# Substitutions in an antibody Fv against a RinA-family activator

The target was a RinA-family phage transcriptional activator from Anaerovibrio.

Target sequence: MRKPADKRIRTVEWVLYNEQVLRVAVEEERERETVDTGKDPTARTAVRHATPIKSLMVEGREILKPEKWLHMLELVHEHIPKGDMKNVLQARYKRREHYRVTCRKLCMSQSKYQNTIRRIREYAQMVAIQEGLIKIVE

Starting antibody Fv: VH: QVQLQQSGPELVRPGASVKISCKASGYTFTDYTMNWVKQRPGQGLEWIGWIFVFNGDTKYNEKFKGKATLTVDKSSSTAFMQLSSLTSEDSAVYFCATRDLSLEEYWGQGTTVTVSS VL: DIVMTQAAFSNPVTLGTSASISCRSSKSLVESPDYIMLYWYLQRPGQSPQLLIYRASKRASGVPDRFSGSGSGTDFALRISRVEAEDVGVYYCGQNLDGSWTFGTGTKLELK

Co-folded model of the target and the binder:
Amino acid sequence: MRKPADKRIRTVEWVLYNEQVLRVAVEEERERETVDTGKDPTARTAVRHATPIKSLMVEGREILKPEKWLHMLELVHEHIPKGDMKNVLQARYKRREHYRVTCRKLCMSQSKYQNTIRRIREYAQMVAIQEGLIKIVE
Amino acid sequence: QVQLQQSGPELVRPGASVKISCKASGYTFTDYTMNWVKQRPGQGLEWIGWIFVFNGDTKYNEKFKGKATLTVDKSSSTAFMQLSSLTSEDSAVYFCATRDLSLEEYWGQGTTVTVSS
Amino acid sequence: DIVMTQAAFSNPVTLGTSASISCRSSKSLVESPDYIMLYWYLQRPGQSPQLLIYRASKRASGVPDRFSGSGSGTDFALRISRVEAEDVGVYYCGQNLDGSWTFGTGTKLELK
Repeated sequence: MRKPADKRIRTVEWVLYNEQVLRVAVEEERERETVDTGKDPTARTAVRHATPIKSLMVEGREILKPEKWLHMLELVHEHIPKGDMKNVLQARYKRREHYRVTCRKLCMSQSKYQNTIRRIREYAQMVAIQEGLIKIVE
Repeated sequence: QVQLQQSGPELVRPGASVKISCKASGYTFTDYTMNWVKQRPGQGLEWIGWIFVFNGDTKYNEKFKGKATLTVDKSSSTAFMQLSSLTSEDSAVYFCATRDLSLEEYWGQGTTVTVSS
Repeated sequence: DIVMTQAAFSNPVTLGTSASISCRSSKSLVESPDYIMLYWYLQRPGQSPQLLIYRASKRASGVPDRFSGSGSGTDFALRISRVEAEDVGVYYCGQNLDGSWTFGTGTKLELK
């Protein structure tokens, strides 16, 4: 049994992990739209960039508003200040570094690492809500 | 219509403490850092520190460790800076500043603190 | 500590001409290939600072296109084309490379 918030929360985690995959998929869709027009690619590319992509299938997952999800990632990475939270964000989600390595590098206990990950997920969910990507569950 | 409304002017004695407030409206207070900046009369800007309202993390300019203490009250959407052991060097205008989700930056109007003997 | 150096005064300018304000840091402000952690602010008399440029070259919302930022590494410039009377004030550069903010001492823009 799946609740709407549970699906969109899993999408937040997937997007955090899969920024590059999602970015490539958006770029490929923009290229396909250019070829499909059969006209001057430069003129059609400019028009397509002004029209948001409504959805994409990426690795068997439907991602609604994929460009807005990429923007959410930019905001999360921009607004989390430098420090342990930013370092864990980069290690886990950009580098996909094993937690034991990250804990050693940062002189961080496993429990502090896990709490930091929980805070990152909570923060990303809050940004996604503000961007209209998920709704507040009540 | 993001607004940062700071508390009014303070006239205080040397050795005392003062607590300045910065009340936020028009955005989600918990999502951003709140920065505090000092400006003495006729002088430039000097960063004091920030507080990340989301989790309470702080960072201070080394010059202000022990002088300034940054806190927030999430329920009132208000950030605070306490200055302790005041001297004439603490006489200045103090600003709070933040960015919203669109990376637009907002500054409070400033709070003048005057330390007089 | 990162030191931000600015001259106290720009060369005085005539309305409608261009001005350039320089800023130098004691350390490279490049965090990563696309992130240059330098910011420009204007403080008009009696007002709070206003962000003009972030990440060395990007204009903040509502900032006229006559303001442009350039530079990388340790040397930066703010250029103001077609200077207007409301551009008078003190310009600060600031850095946020290590999560601490350091401001330059400010450069006063004056009209002839």

All structures and effects of substitutions were computational predictions, not measurements.

Step 1. The predicted effect of H:F54M was strongly negative. H:Phe54 (H: and L: mark the sequentially numbered heavy and light chains; target residues have no prefix) sat in CDR-H2 and lay against Met85, Arg119, Glu122, Tyr123 and Met126. With methionine there, the antibody could not be placed reliably on the target. Methionine is hydrophobic too, but its flexible chain probably could not replace a broad, rigid ring.

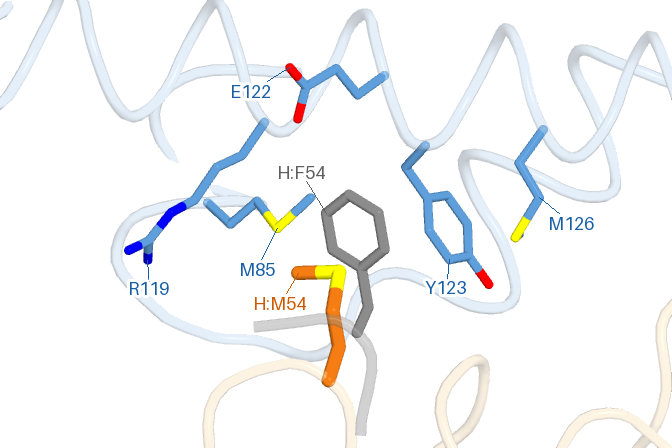
H:F54M beside target Met85, Arg119, Glu122, Tyr123 and Met126, with the old side chain gray, the new one orange and target residues blue. These views use one predicted model apiece and draw its polar contacts as dashes; a bond that most other predictions lack is treated as absent in the text.

Step 2. H:F52I, in the same loop, had a large negative effect on the prediction. H:Phe52 had touched Ile80 and Pro81 in a target loop, along with the helical residues Met85 and Tyr123. Isoleucine left the arrangement of the complex uncertain, which suggested that this patch needed a particular shape as well as hydrophobicity. The starting sequence remained the working design.

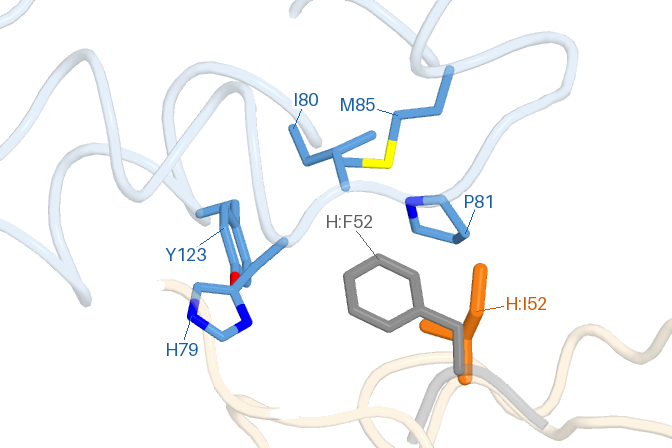
H:F52I, overlaid on the earlier design's pose, with target Ile80, Pro81, Met85 and Tyr123.

Step 3. For the CDR-H3 pair H:L101F/H:L103N, the predicted effect was positive, and both substitutions entered the working design. H:Leu101 had contacted Leu75, Gln130 and Glu131, whereas the new ring met Leu75, His79 and Val127. H:Leu103 had rested on Glu78 and His79, while asparagine only grazed Glu78. Elsewhere, H:Asp31 gained contact with Met126, H:Tyr32 left His79, and L:Asn96 lost a backbone hydrogen bond to Lys82. A better fit of the ring to the nonpolar helix surfaces was a plausible explanation, but neither substitution was tested alone.

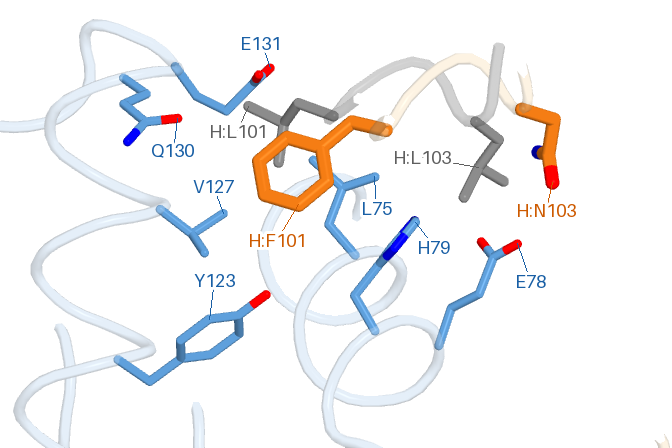
H:L101F/H:L103N with target Leu75, Glu78, His79, Val127, Gln130 and Glu131.

Step 4. Lengthening an acidic CDR-H3 side chain with H:D100E gave a negative predicted effect. Aspartate had only brushed His79, and the glutamate variant formed a backbone hydrogen bond to it. The H:Tyr32 contact with His79 and the L:Asn96 bond to Lys82 returned, but H:Phe101 lost Val127 and H:Asp31 lost Met126. The lost packing may have outweighed the added hydrogen bonds.

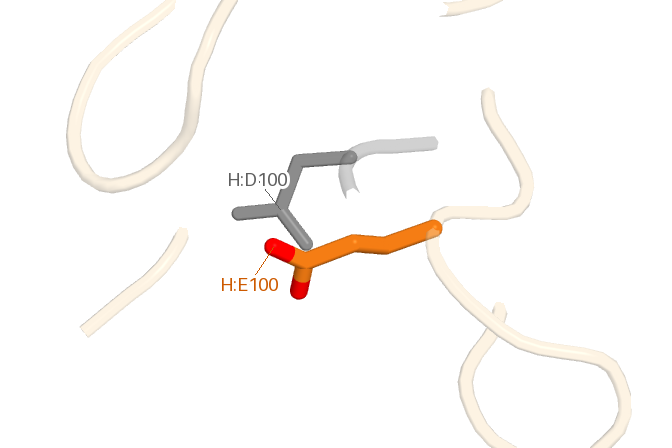
H:D100E, with no target residue near enough to be drawn.

Step 5. H:F52Y came out strongly negative in the prediction. In the working design, H:Phe52 nestled against Pro81, Met85 and Tyr123, but the tyrosine variant yielded no dependable model of the complex. Tyrosine adds only a hydroxyl, so the site may have lacked either room for that group or a hydrogen-bond partner for it.

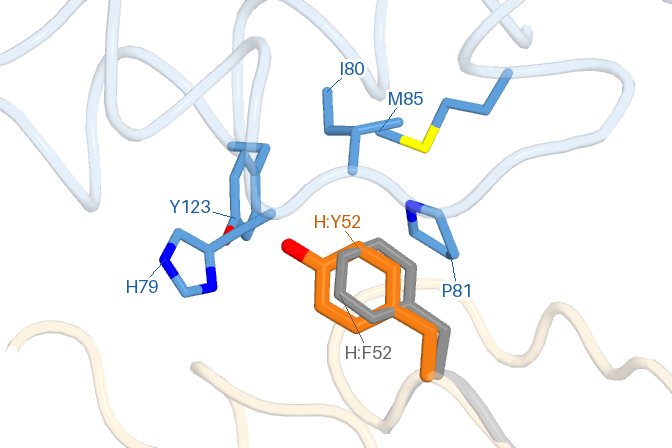
H:F52Y, superimposed on the earlier design's pose, near target Pro81, Met85 and Tyr123.

Step 6. The predicted effect of enlarging the CDR-H3 ring with H:F101W was strongly negative. Tryptophan kept the contacts with Leu75, His79 and Val127 and added Gln130, so the contacts did not explain the result. The bulky indole may have fitted awkwardly even while touching more of the target.

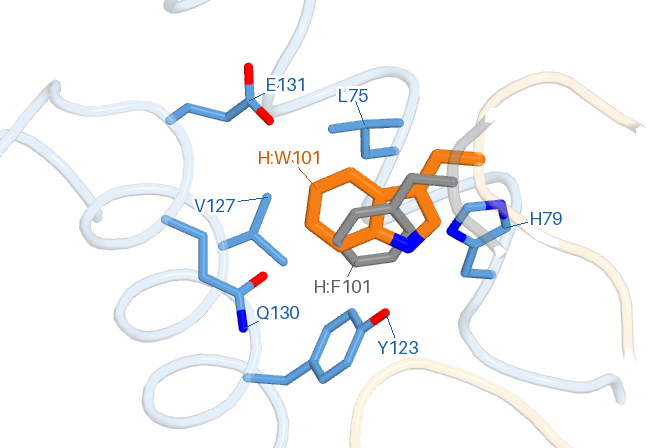
H:F101W among target Leu75, His79, Val127 and Gln130.

Step 7. Shrinking the same side chain with H:F101V had a negative predicted effect. Valine still touched Leu75 and His79 but no longer reached Val127. H:Tyr32 regained His79, while H:Asp31 lost Met126. The short side chain probably could not span the gap between the two target helices, and the working design kept phenylalanine.

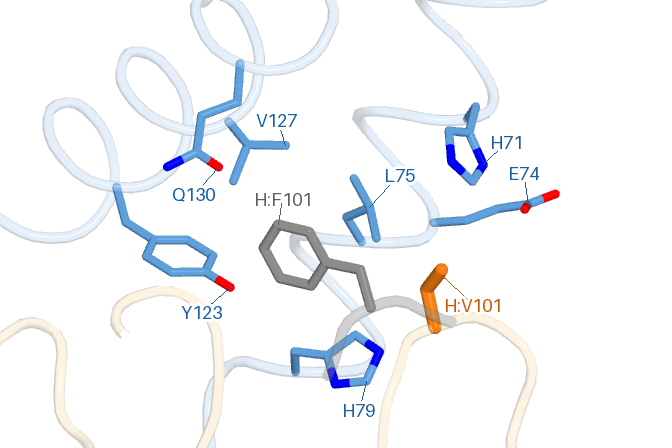
H:F101V with target Leu75, His79 and Val127.

Step 8. With H:F52W, the predicted effect was large and negative. The phenylalanine's packing against Pro81, Met85 and Tyr123 gave way to a complex with no trustworthy arrangement. Aromatic character was evidently not enough, and the double ring was probably too big for the space.

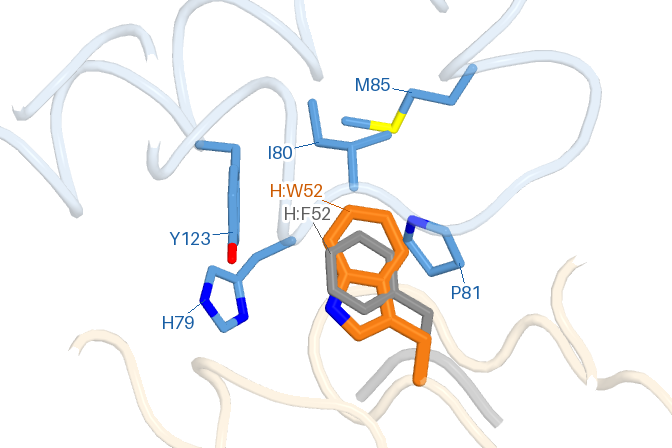
H:F52W next to target Ile80, Pro81, Met85 and Tyr123.

Step 9. L:Y35R, in CDR-L1, had a positive predicted effect and was carried forward. Tyrosine had made marginal contact with Glu78, and arginine held no consistent target contact in this model. Elsewhere, H:Phe54 gained a backbone hydrogen bond to Arg119, and the framework residue H:Lys74 came near that same arginine, a potentially repulsive pairing. A positive charge near the acidic Glu74 and Glu78 may have helped, though the direct contacts did not establish this.

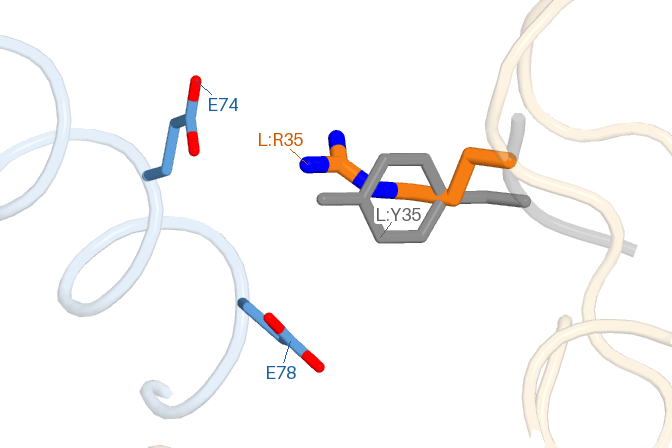
L:Y35R with target Glu74 and Glu78.

Step 10. The CDR-H1 substitution H:T30E was essentially neutral in the prediction and was not kept. Threonine and glutamate both only skimmed Tyr123 and Met126. A position so loosely engaged could apparently accept a longer, charged side chain with little gain or cost.

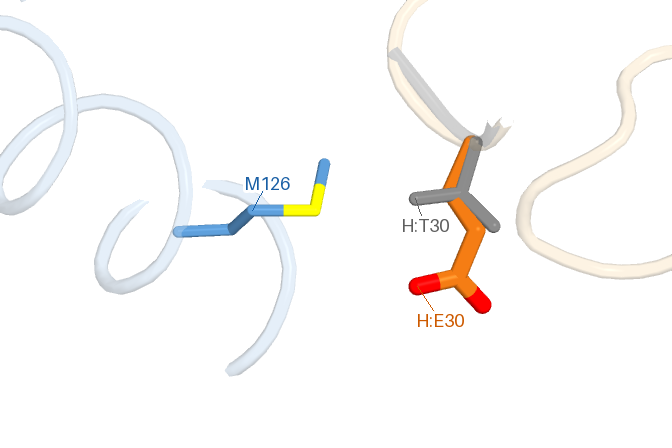
H:T30E near target Met126.

Step 11. At the neighboring position, the predicted effect of H:D31S was positive, and serine joined the working design. Like aspartate, it made a backbone hydrogen bond to Tyr123 and a hydrogen bond to Gln130. The gains lay nearby, where H:Tyr32 now hydrogen-bonded to Gln130 and H:Phe101 packed against it. A smaller, uncharged residue may have let these neighbors settle around the glutamine.

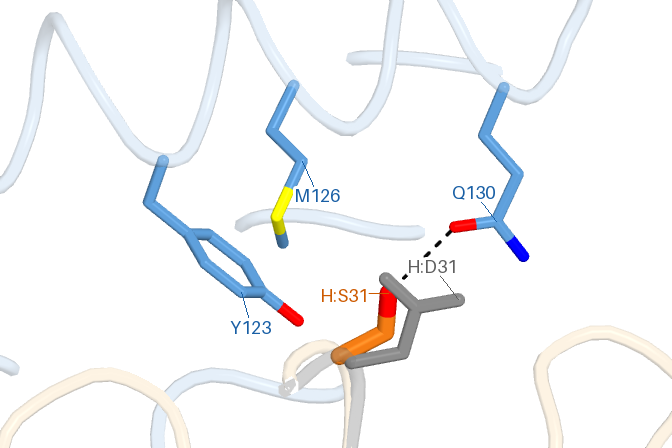
H:D31S with target Tyr123, Met126 and Gln130.

Step 12. H:F54N produced a negative predicted effect. Asparagine preserved the backbone hydrogen bond to Arg119 and the contact with Tyr123, but gave up the ring's packing against Met85, Arg119, Glu122 and Met126. The position's value therefore seemed to lie largely in the surface covered by the ring, which a small polar amide could not match.

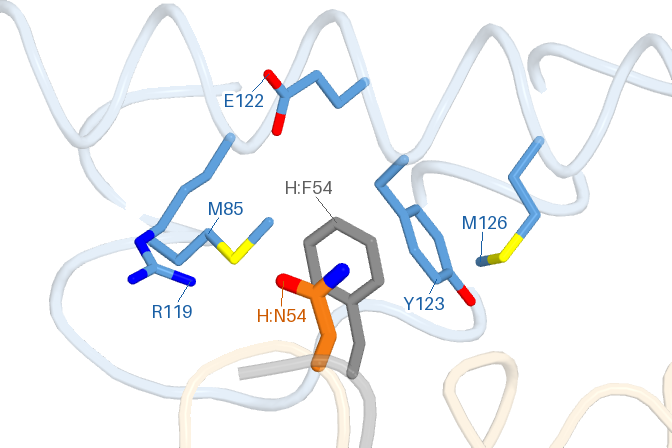
H:F54N facing target Met85, Arg119, Glu122, Tyr123 and Met126.

Step 13. The combination H:S31N/L:R35Y, which restored the original light-chain tyrosine, was negative in its predicted effect. H:Asn31 kept both of serine's hydrogen bonds and added contact with Met126. In the current working design, L:Arg35 lay against Glu78 and formed a salt bridge with it, whereas tyrosine hardly reached it. L:Glu31 gained a salt bridge to Lys82, but H:Phe52 lost Ile80 and H:Phe54 lost its backbone bond to Arg119. Removing a charge partner of Glu78 was a plausible cost, although the effects of the two substitutions could not be separated.

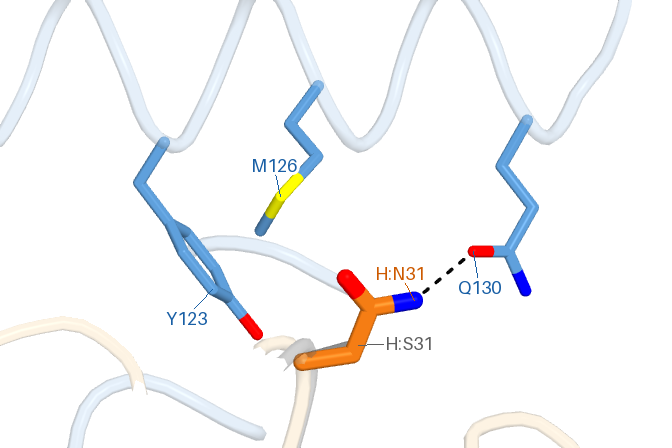
H:S31N beside target Tyr123, Met126 and Gln130.

Step 14. A strongly negative predicted effect followed from H:F101Y. Tyrosine retained Leu75 and His79 but traded Val127 and Gln130 for His71 and Glu74, making a hydrogen bond to Glu74 and a backbone one to His79. H:Tyr32 exchanged its bond to Gln130 for contact with His79, and H:Phe54 lost its bond to Arg119, among other shifts. The hydroxyl's need for a polar partner may have drawn the ring away from Val127 and disturbed the neighboring loops.

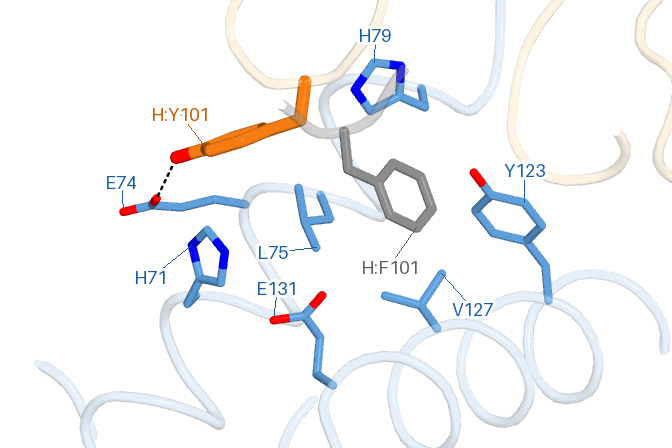
H:F101Y with target His71, Glu74, Leu75, His79 and Val127.

Step 15. H:T28Q, in CDR-H1, left the prediction about unchanged, so threonine stayed. The longer glutamine rested against Gln130, which threonine had scarcely touched. This extra contact from a flexible polar side chain apparently added little.

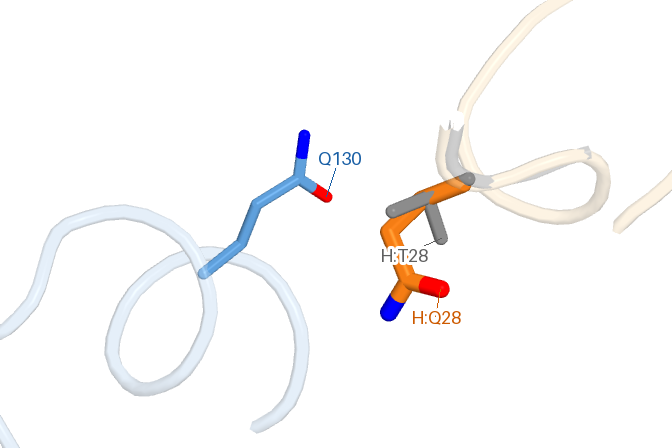
H:T28Q near target Gln130.

Step 16. For H:F52P, the predicted effect was strongly negative. Phenylalanine had been seated against Ile80, Pro81 and Tyr123, and with proline no reliable placement emerged. Proline removed the aromatic surface and may also have distorted CDR-H2 by constraining its backbone.

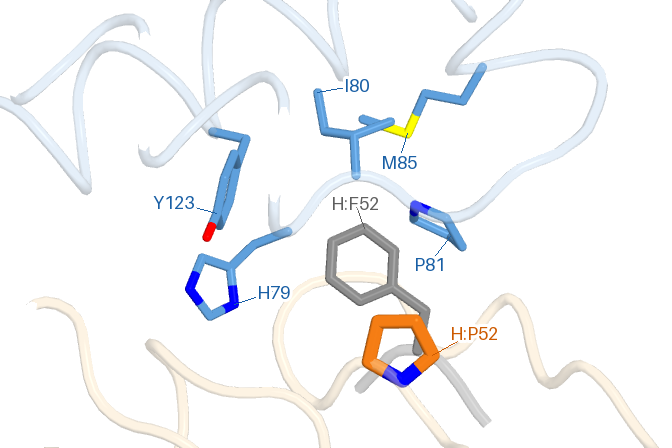
H:F52P with target Ile80, Pro81 and Tyr123.

Step 17. H:F54I had a negative predicted effect. Isoleucine touched only Tyr123, losing the packing against Met85, Arg119, Glu122 and Met126 as well as the backbone bond to Arg119. Together with the methionine and asparagine results, this suggested that the site favored a wide, flat ring over hydrophobicity alone.

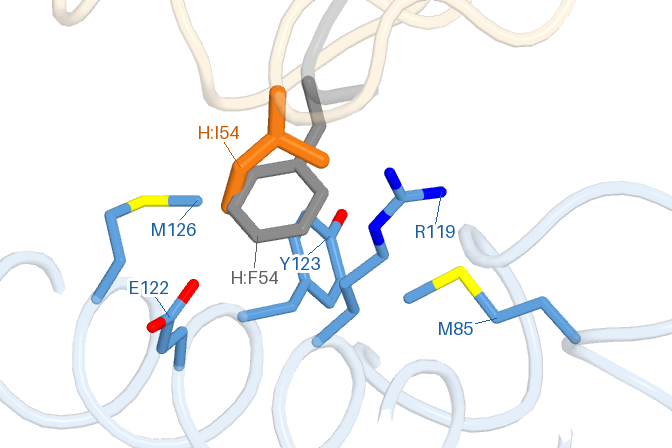
H:F54I among target Met85, Arg119, Glu122, Tyr123 and Met126.

The best design overall was the working design from step 11, carrying H:D31S/H:L101F/H:L103N/L:Y35R. Relative to the start, the combined predicted effect was strongly positive, and the interface was modelled with confidence.

Final design: VH: QVQLQQSGPELVRPGASVKISCKASGYTFTSYTMNWVKQRPGQGLEWIGWIFVFNGDTKYNEKFKGKATLTVDKSSSTAFMQLSSLTSEDSAVYFCATRDFSNEEYWGQGTTVTVSS VL: DIVMTQAAFSNPVTLGTSASISCRSSKSLVESPDRIMLYWYLQRPGQSPQLLIYRASKRASGVPDRFSGSGSGTDFALRISRVEAEDVGVYYCGQNLDGSWTFGTGTKLELK

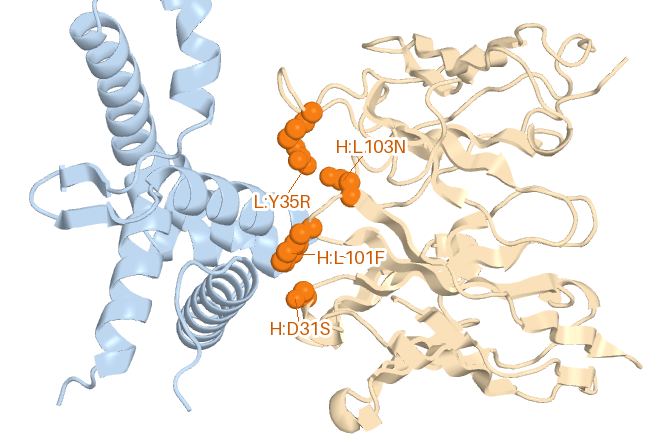
The whole final complex, with the target pale blue, the binder pale orange and the side chains that differ from the start as orange spheres.

The predictions favored an interface built on three phenylalanines. H:Phe52, against Ile80, Pro81 and Tyr123, tolerated none of the replacements tried. H:Phe54 covered the patch from Met85 to Arg119, Glu122, Tyr123 and Met126, where nonaromatic residues fared worse. H:Phe101 joined Leu75 and His79 to Val127 and Gln130, and was preferred to valine, tyrosine and tryptophan. H:Thr33 and H:Trp50 also rested on Pro81 but were never varied.

Around this core, the models favored a small, neutral hydrogen-bonding residue at H:31, with H:Tyr32 sharing its partner Gln130, and positive charge facing Glu78, supplied by L:Arg35 and the unchanged L:Arg55. The substitutions at H:28 and H:30 made little difference. The predictions argued against replacing any core ring with a nonaromatic side chain, and against adding bulk or a hydroxyl at H:52 or H:101. Extra contacts alone were a poor guide to expected binding, since several variants gained hydrogen bonds or packing and still fared worse.